Side-chain swaps in a minibinder for ribonuclease VapC

The target is ribonuclease VapC from Actinomycetes, possibly a single domain of the full protein. The site spans helices, strands and loops, and mixes charged side chains with nonpolar ones.

Target sequence: MEHRADARGHARGPAVIYLDTSAAYKLLSREPEVSEVEALFAEGTELLSSRLLEVELQATVLRRGGALEDVAAILRRVELDAVDDEIIDHALSLQAGLRAMDALHLSTALLYGTDVSAIATYDRELALAAERHGLAIHR

Starting minibinder, 73 residues: MSEEEREYVEAMDELFDTYWRMKREARRRGDDELLSAIKDAAEEYGLLSLPPEKGLPPEAAEELKERLEELMR

Folding the sequences together gives this model.
């Protein structure tokens, strides 16, 4: 057990959790689940998402009302990965049966392998697909 | 939004952008000591433990940004 004791600080940073749009939107809509999402931000968790999040949150705010400044506040706290050909080709290969945006989110999260420990989502179909591909759901 | 609020938002945007950019660079270099130092500096200021709508006091934000940039030299 000595290696494990000496490796106490070793995983060199906080867990990385992938955040999809349904989870991020709780911060704007202030639905009851918002406290769970706020805890992710407060726990020192590193958050990852896709640049799709930028588009989806802005579009939602422009359609439903809200402040673009609140969207910016969320986005700055999240590392955003580009939607490039690798992401797209991977999403197509998964054949997950998801809506296009959800397929791209899942593709992005899965390409990080074990660096992403879980996905935070409130979309049931995305959560089921993530579990089928071995990605844990953050609660 | 007032001028003071705009300047503050811009400062926090720059700080977080600096943090994410430097973390990605440390990972690309495979420099675990640098990655740890970047994360330790952010933890010292509580950067990742802020509520989503909150930021650091302006002086602390500038101090942390300068410290991160110095680590990368």
């Amino acid at each position: 057990m000595e290696h494990r004791a000496d490796a106490r600080g070793h995983a060199r940073g906080p867990a990385v959790i992938y955040l999809d749009t349904s989870a991020a939107y709780k911060l704007l809509s202030r639905e009851p689940e918002v406290s769970e999402v706020e805890a992710l931000f407060a726990e020192g968790t590193e958050l990852l998402s896709s640049r799709l999040l930028e588009v989806e949150l802005q579009a939602t705010v422009l359609r439903r009302g809200g402040a673009l400044e609140d969207v910016a506040a969320i986005l700055r706290r999240v590392e955003l990965d580009a939607v490039d050909d690798e992401i797209i080709d991977h999403a197509l290969s998964l054949q997950a049966g998801l809506r296009a945006m959800d397929a791209l989110h899942l593709s992005t999260a899965l390409l990080y392998g074990t660096d992403v420990s879980a996905i935070a989502t409130y979309d049931r179909e995305l959560a089921l697909a993530a579990e089928r591909h071995g990605l844990a759901i953050h609660r | 939004m007032s001028e003071e609020e705009r300047e503050y938002v811009e400062a926090m945007d720059e700080l977080f952008d600096t943090y994410w950019r430097m973390k990605r660079e440390a990972r690309r270099r495979g420099d675990d000591e640098l990655l740890s130092a970047i994360k330790d500096a952010a933890e010292e200021y509580g950067l990742l433990s802020l509520p989503p709508e909150k930021g650091l006091p302006p002086e602390a934000a500038e101090e942390l940004k300068e410290r991160l940039e110095e680590l990368m030299r």

Nothing here is measured: all structures and outcomes are computed predictions. At the start, the binder's first helix lies against target Glu46 and Arg76 through Glu79, its second helix reaches target Pro14, and a loop passes target Gly44 and Phe41. Every swap is in the binder. Each mutant is made from and compared with the baseline, the best design so far, and swaps carry forward only where stated.

Problem. Binder Trp20 hydrogen-bonds to the target's Arg76 backbone and rests on Arg77, Val78 and Glu79; binder Glu63 and Glu66, in the third helix, make no steady contact. Which direction does predicted affinity move with p.Trp20Arg, p.Glu63Arg and p.Glu66Arg?

Solution. Downward. No reliable complex emerges. Trading a broad ring for a positive charge beside target arginines may hurt, though the other swaps could contribute.

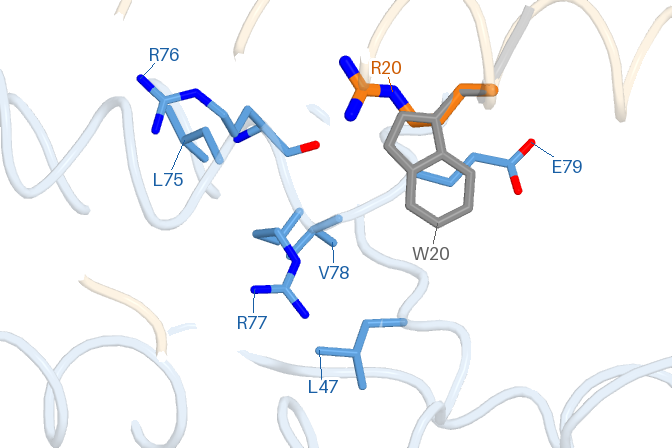
The p.Trp20Arg swap beside target Arg76 through Glu79, with the old side chain gray, the new one orange and target residues blue. Each close-up shows one of several predicted models, with close polar atoms joined by dashes; the text goes by what most predictions agree on, which may be fewer bonds.

Problem. In the binder's first helix, Tyr19 hydrogen-bonds to target Glu46. In its loop, Leu48 lies against target Gly44 and Glu46, with its backbone bonding to Gly44 and Arg77. With p.Tyr19Ser and p.Leu48Ala, is modelled binding tightened or loosened?

Solution. Greatly loosened, by the look of it. The binder's placement becomes uncertain. Both shorter side chains probably fall short of target Glu46.

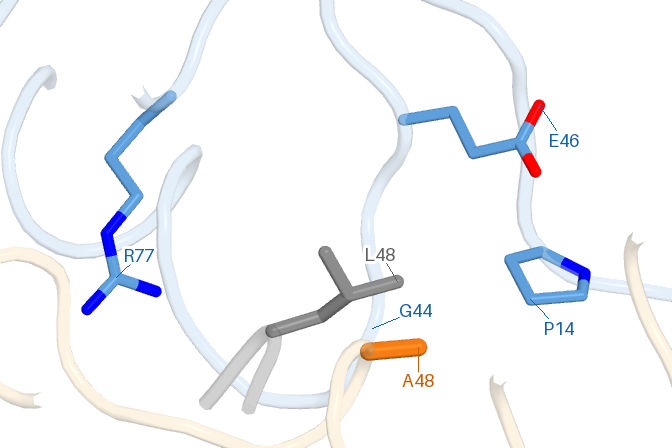
The p.Leu48Ala swap with target Pro14, Gly44, Glu46 and Arg77.

Problem. From the first helix, binder Asp13 forms a salt bridge with target Arg76, and binder Tyr19 bonds to target Glu46. Is p.Asp13Gly with p.Tyr19Trp a predicted upgrade over the baseline?

Solution. No, it's a large downgrade, with no dependable pose. Glycine removes the charge and may weaken the helix, while tryptophan lacks tyrosine's hydroxyl.

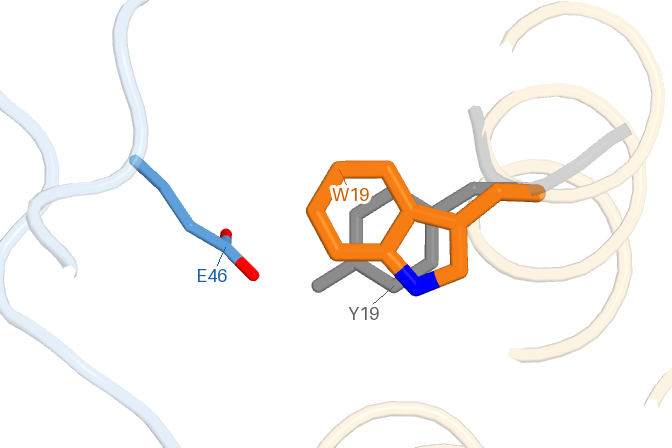
The p.Tyr19Trp swap, overlaid on the baseline pose beside target Glu46.

Problem. Binder Leu48 sits on target Gly44 and Glu46, while its loop neighbour Ser49 grazes target Phe41 through Gly44 and Arg77. Up, down, or flat: how do p.Leu48Tyr and p.Ser49Leu affect predicted binding?

Solution. Down. The contacts cannot be read reliably. The added hydroxyl at 48 or the bulk at 49 might disturb the loop's fit.

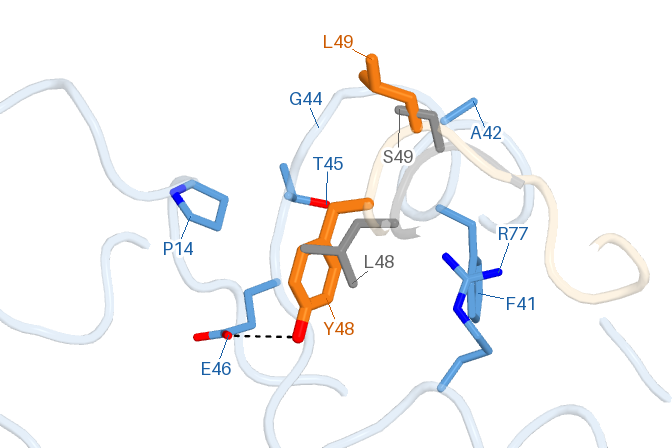
The p.Leu48Tyr and p.Ser49Leu swaps near target Phe41, Gly44, Glu46 and Arg77.

Problem. Binder Lys23, in the first helix, forms salt bridges with target Glu46 and Glu79; binder Leu48 also touches that Glu46. Which direction does computed affinity move with p.Lys23Arg and p.Leu48Ile?

Solution. Sharply downward, leaving the pose in doubt. Charge and hydrophobicity are preserved, so shape probably matters at one or both positions.

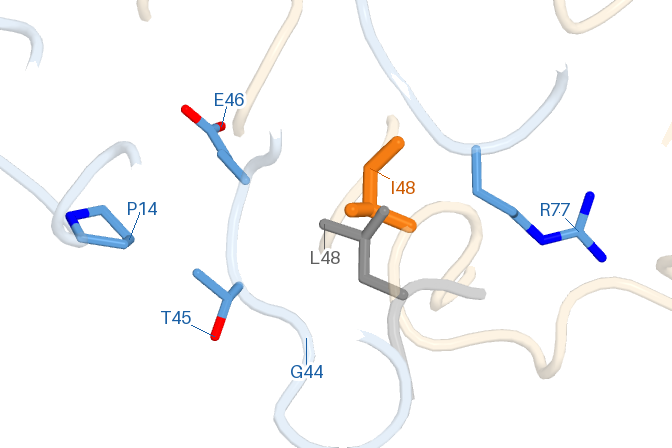
The p.Leu48Ile swap with target Gly44, Glu46 and Arg77.

Problem. Binder Trp20 covers target Arg77 through Glu79, binder Ser36 in the second helix brushes target Arg12, and binder Leu48 meets target Gly44 and Glu46. With p.Trp20Ile, p.Ser36Phe and p.Leu48Ala, is predicted binding tightened or loosened?

Solution. Much loosened, it appears. No convincing arrangement is found. Shrinking two packing side chains together is a plausible cause.

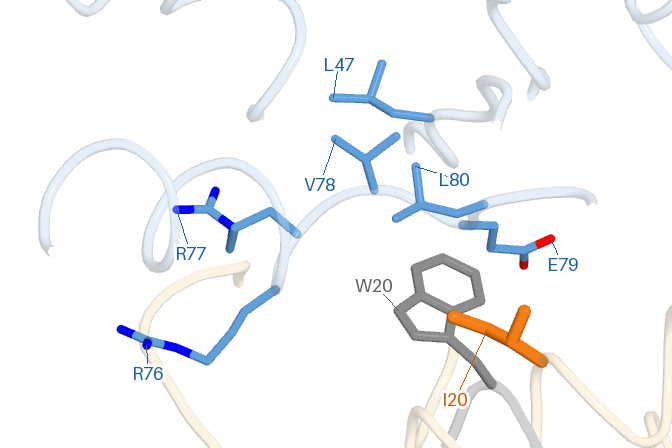
The p.Trp20Ile swap beside target Arg76 through Leu80.

Problem. Binder Lys39, in the second helix, touches target Pro14 and pairs with Glu46; the loop backbone of binder Leu50 bonds to target Arg77. Is p.Lys39Arg with p.Leu50Phe an upgrade for modelled binding?

Solution. No, it's a sideways move. The pose shifts. Binder Phe50 reaches target Leu27, Phe41 and Ile74, but binder Arg39 lacks the salt bridge and binder Leu48 loses target Gly44. Gains and losses may cancel.

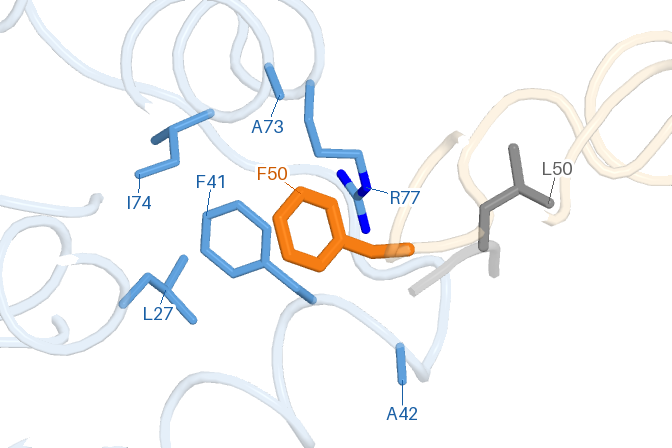
The p.Leu50Phe swap among target Leu27, Phe41, Ile74 and Arg77.

Problem. Binder Val9, in the first helix, skims target Arg76, and binder Tyr19 bonds to target Glu46. Up, down, or flat: how do p.Val9Ala and p.Tyr19Met affect expected binding?

Solution. Flat. Binder Ala9 still skims target Arg76, and binder Met19 has no steady partner. In a shifted pose, binder Arg27 gains target Tyr112 while the loop loses some contacts. The hydrogen bond from 19 seems dispensable here.

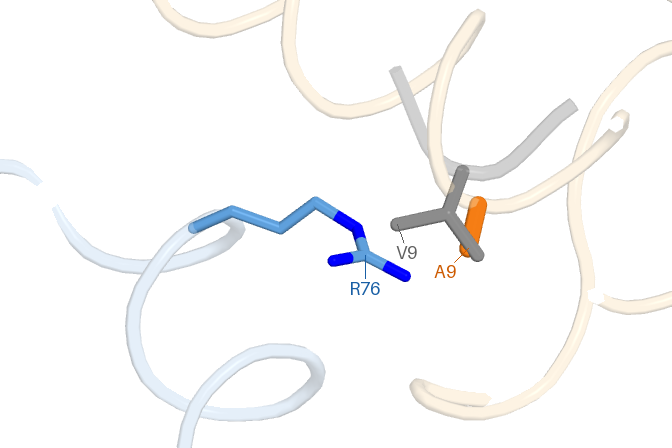
The p.Val9Ala swap beside target Arg76.

Problem. Binder Asp13 pairs with target Arg76, and binder Leu48 rests against target Gly44 and Glu46. Which direction does predicted affinity move with p.Asp13Ser and p.Leu48Gln?

Solution. Steeply downward, without a trustworthy pose. Losing the salt bridge, making a packing residue polar, or both could be responsible.

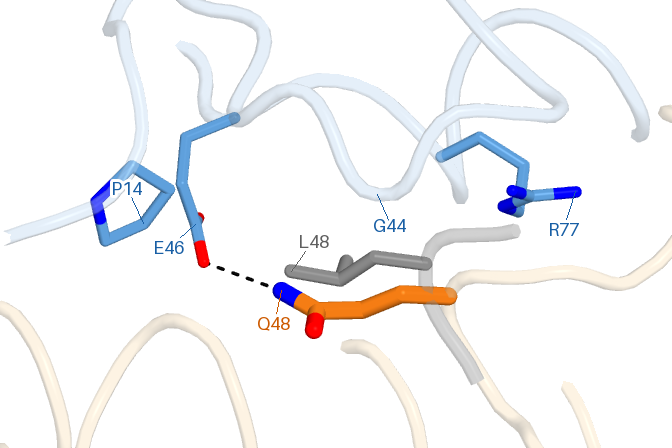
The p.Leu48Gln swap with target Pro14, Gly44, Glu46 and Arg77.

Problem. Binder Ser36 lightly touches target Arg12, as the binder's loop residue Leu47 does target Arg77. With p.Ser36Asp and p.Leu47Gln, is computed binding tightened or loosened?

Solution. Greatly loosened, by the look of it. The binder cannot be placed reliably, and such faint original contacts do not explain why.

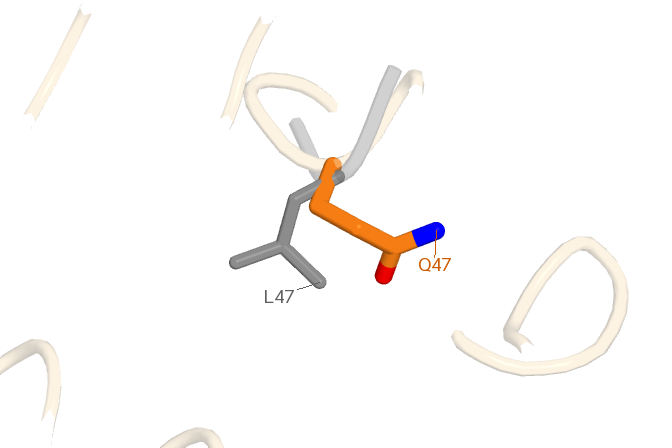
The p.Leu47Gln swap on the baseline pose, with no target residue near enough to draw.

Problem. Binder Phe16, in the first helix, leans on target Arg76 and Arg77; binder Tyr19 bonds to target Glu46. Is p.Phe16Glu with p.Tyr19Asn a predicted upgrade?

Solution. No, it's a large downgrade, and the pose is unresolved. Since methionine is tolerated at 19, suspicion falls on the lost ring at 16, although asparagine could also weaken the helix.

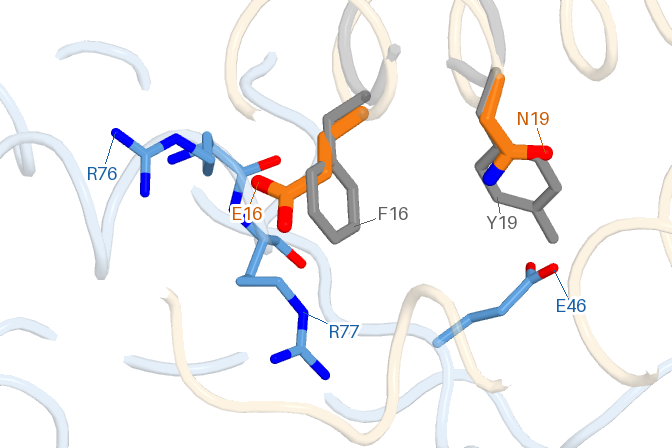
The p.Phe16Glu and p.Tyr19Asn swaps on the baseline pose, with target Glu46, Arg76 and Arg77.

Problem. Binder Phe16 and Trp20 together cover target Arg76 through Glu79, while the binder's loop residue Gly55 has no steady contact. Up, down, or flat: how do p.Phe16Tyr, p.Trp20Tyr and p.Gly55Leu affect modelled binding?

Solution. Up, by a lot, and all three enter the baseline. Binder Tyr16 keeps the arginine packing, binder Tyr20 hydrogen-bonds to the target backbone at Arg76, Arg77 and Val78, and binder Leu55 settles against target Arg76. Fuller coverage of this stretch probably helps, but no swap is isolated.

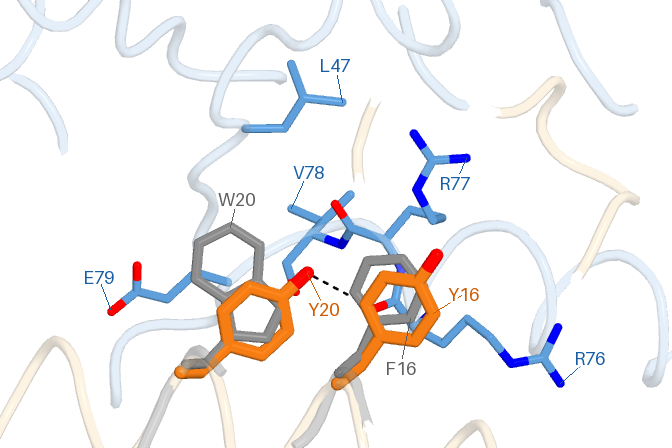
The p.Trp20Tyr and p.Phe16Tyr swaps beside target Arg76 through Glu79.

Problem. Binder Leu48 and Leu50 both offer backbone hydrogen bonds to target Arg77, and the former also lies on target Gly44 and Glu46. Which direction does expected affinity move with p.Leu48Glu and p.Leu50Val?

Solution. Far downward. The binder sits differently, with its Glu48 making no steady contact and its Val50 against target Arg77 through Glu79. Repulsion from target Glu46 may displace the loop.

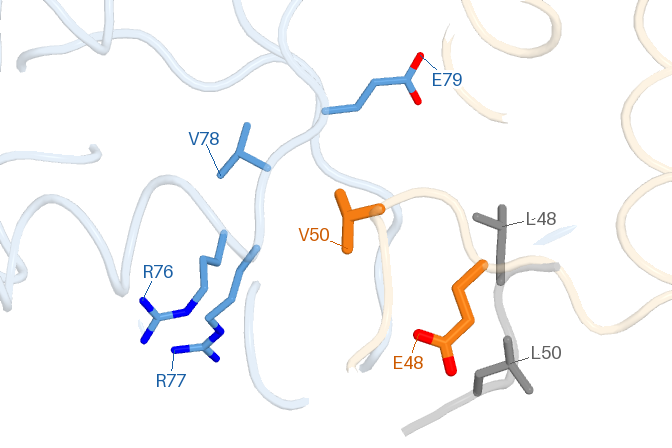
The p.Leu50Val and p.Leu48Glu swaps near target Arg76 through Glu79, with the baseline binder overlaid on the mutant's pose.

Problem. Binder Tyr16 rests on target Arg76 and Arg77, and binder Leu55 on that same Arg76. With p.Tyr16Phe and p.Leu55Gly, is predicted binding tightened or loosened?

Solution. Much loosened, it seems. Binder Phe16 keeps the packing, but Gly55 loses its contact. Binder Tyr20 alone therefore does not sustain the earlier gain, which apparently needs the leucine at 55, the hydroxyl at 16, or both.

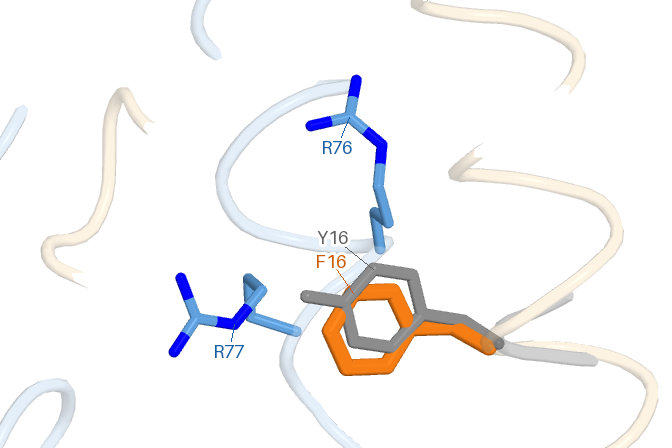
The p.Tyr16Phe swap beside target Arg76 and Arg77.

Problem. Binder Tyr20 bonds to the target backbone from Arg76 to Val78, and the binder's loop residue Pro52 touches target Leu27 and Phe41. Is p.Tyr20Trp with p.Pro52Ile an upgrade for computed binding?

Solution. Yes, it's an upgrade, and both carry forward. Binder Trp20 regains its original contacts, and binder Ile52 meets target Phe41, Ala73 and Ile74. Better nonpolar packing may outweigh the backbone hydrogen bonds lost at binder Leu48 and Pro51.

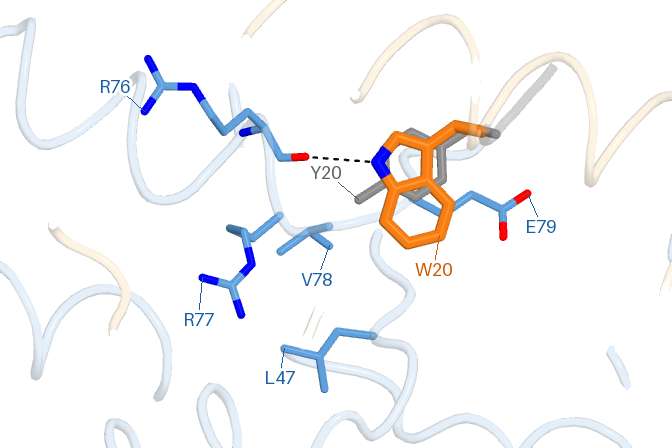
The p.Tyr20Trp swap with target Leu47 and Arg76 through Glu79.

Problem. Binder Arg24, in the first helix, pairs with target Glu79 and bonds to the target's Leu80 backbone; binder Pro51 grazes target Arg77. Up, down, or flat: how do p.Arg24Lys and p.Pro51Gln affect predicted binding?

Solution. Far down, with no credible pose. Lysine may not reproduce arginine's hydrogen bonding, and losing proline may slacken the loop.

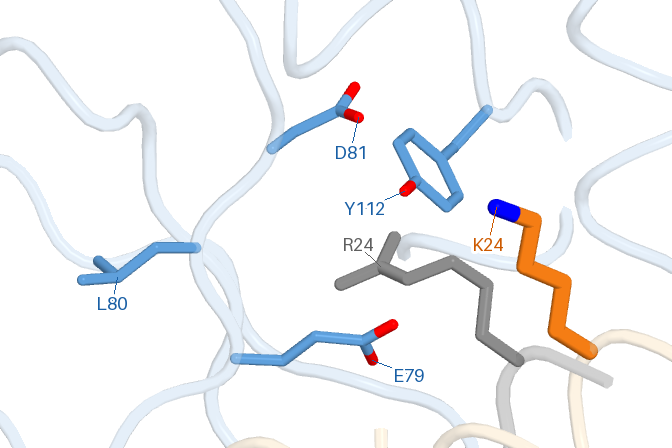
The p.Arg24Lys swap on the baseline pose, near target Glu79, Leu80, Asp81 and Tyr112.

Problem. Binder Lys39 pairs with target Glu46, while binder Leu48 lies on target Gly44 and Glu46 and bonds to Arg77 through its backbone. Which direction does modelled affinity move with p.Lys39Arg and p.Leu48Phe?

Solution. Upward, and both join the baseline. Binder Arg39 keeps the salt bridge, touches target Pro14 and bonds to the target's Gly44 backbone. Binder Phe48 retains the packing and restores the loop's backbone bond to that glycine. Elsewhere, binder Asp32 gains target Ala11 and Arg12, while binder Arg24 loses its polar contacts. The arginine swap brings no net gain in its earlier pairing, so the phenylalanine may matter more, but neither is tested alone.

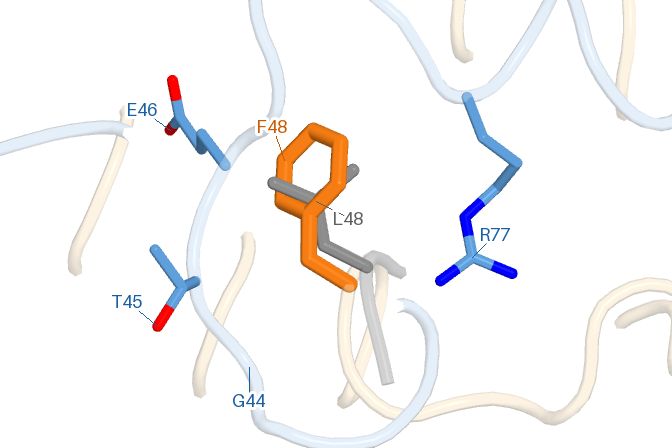
The p.Leu48Phe swap with target Gly44, Thr45, Glu46 and Arg77.

This mutant is the best overall, ranking far above the start with a confidently predicted interface. Its net swaps are p.Phe16Tyr, p.Lys39Arg, p.Leu48Phe, p.Pro52Ile and p.Gly55Leu.

Final sequence: MSEEEREYVEAMDELYDTYWRMKREARRRGDDELLSAIRDAAEEYGLFSLPIEKLLPPEAAEELKERLEELMR

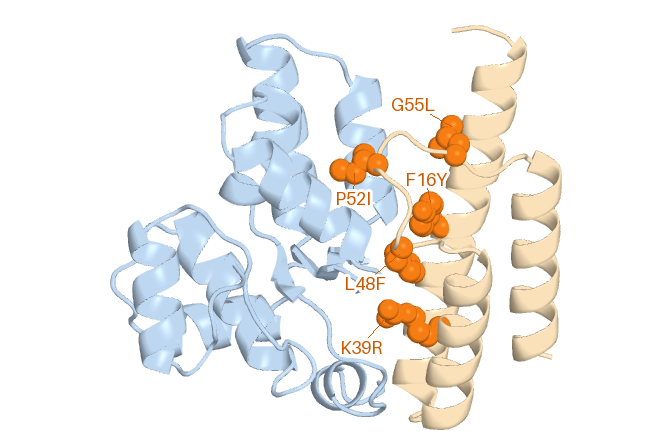
The final complex, with the target pale blue, the binder pale orange and side chains that differ from the start as orange spheres.

The predictions favor covering target Arg76 through Glu79 with aromatic rings, tyrosine at binder position 16 and tryptophan or tyrosine at 20, accompanied by leucine at 55. They favor complementary charges around those rings: binder Asp13 for target Arg76, and binder Lys23, Arg27 and Arg39 for target Glu46 and Glu79. In the binder's loop, they favor phenylalanine or leucine at 48 over target Gly44 and Glu46, backbone at 48 and 50 available to target Arg77, and isoleucine at 52 against target Leu27, Phe41 and Ala73.

Because the swaps come in groups, what to avoid is less certain. Predicted binding falls in mutants that remove the ring at binder position 16 or 20, drop the acid at 13, or put a small, polar, acidic or beta-branched residue at 48. Even exchanges between lysine and arginine at 23 or 24, and swaps at lightly contacting loop positions such as 47 and 51, deserve caution.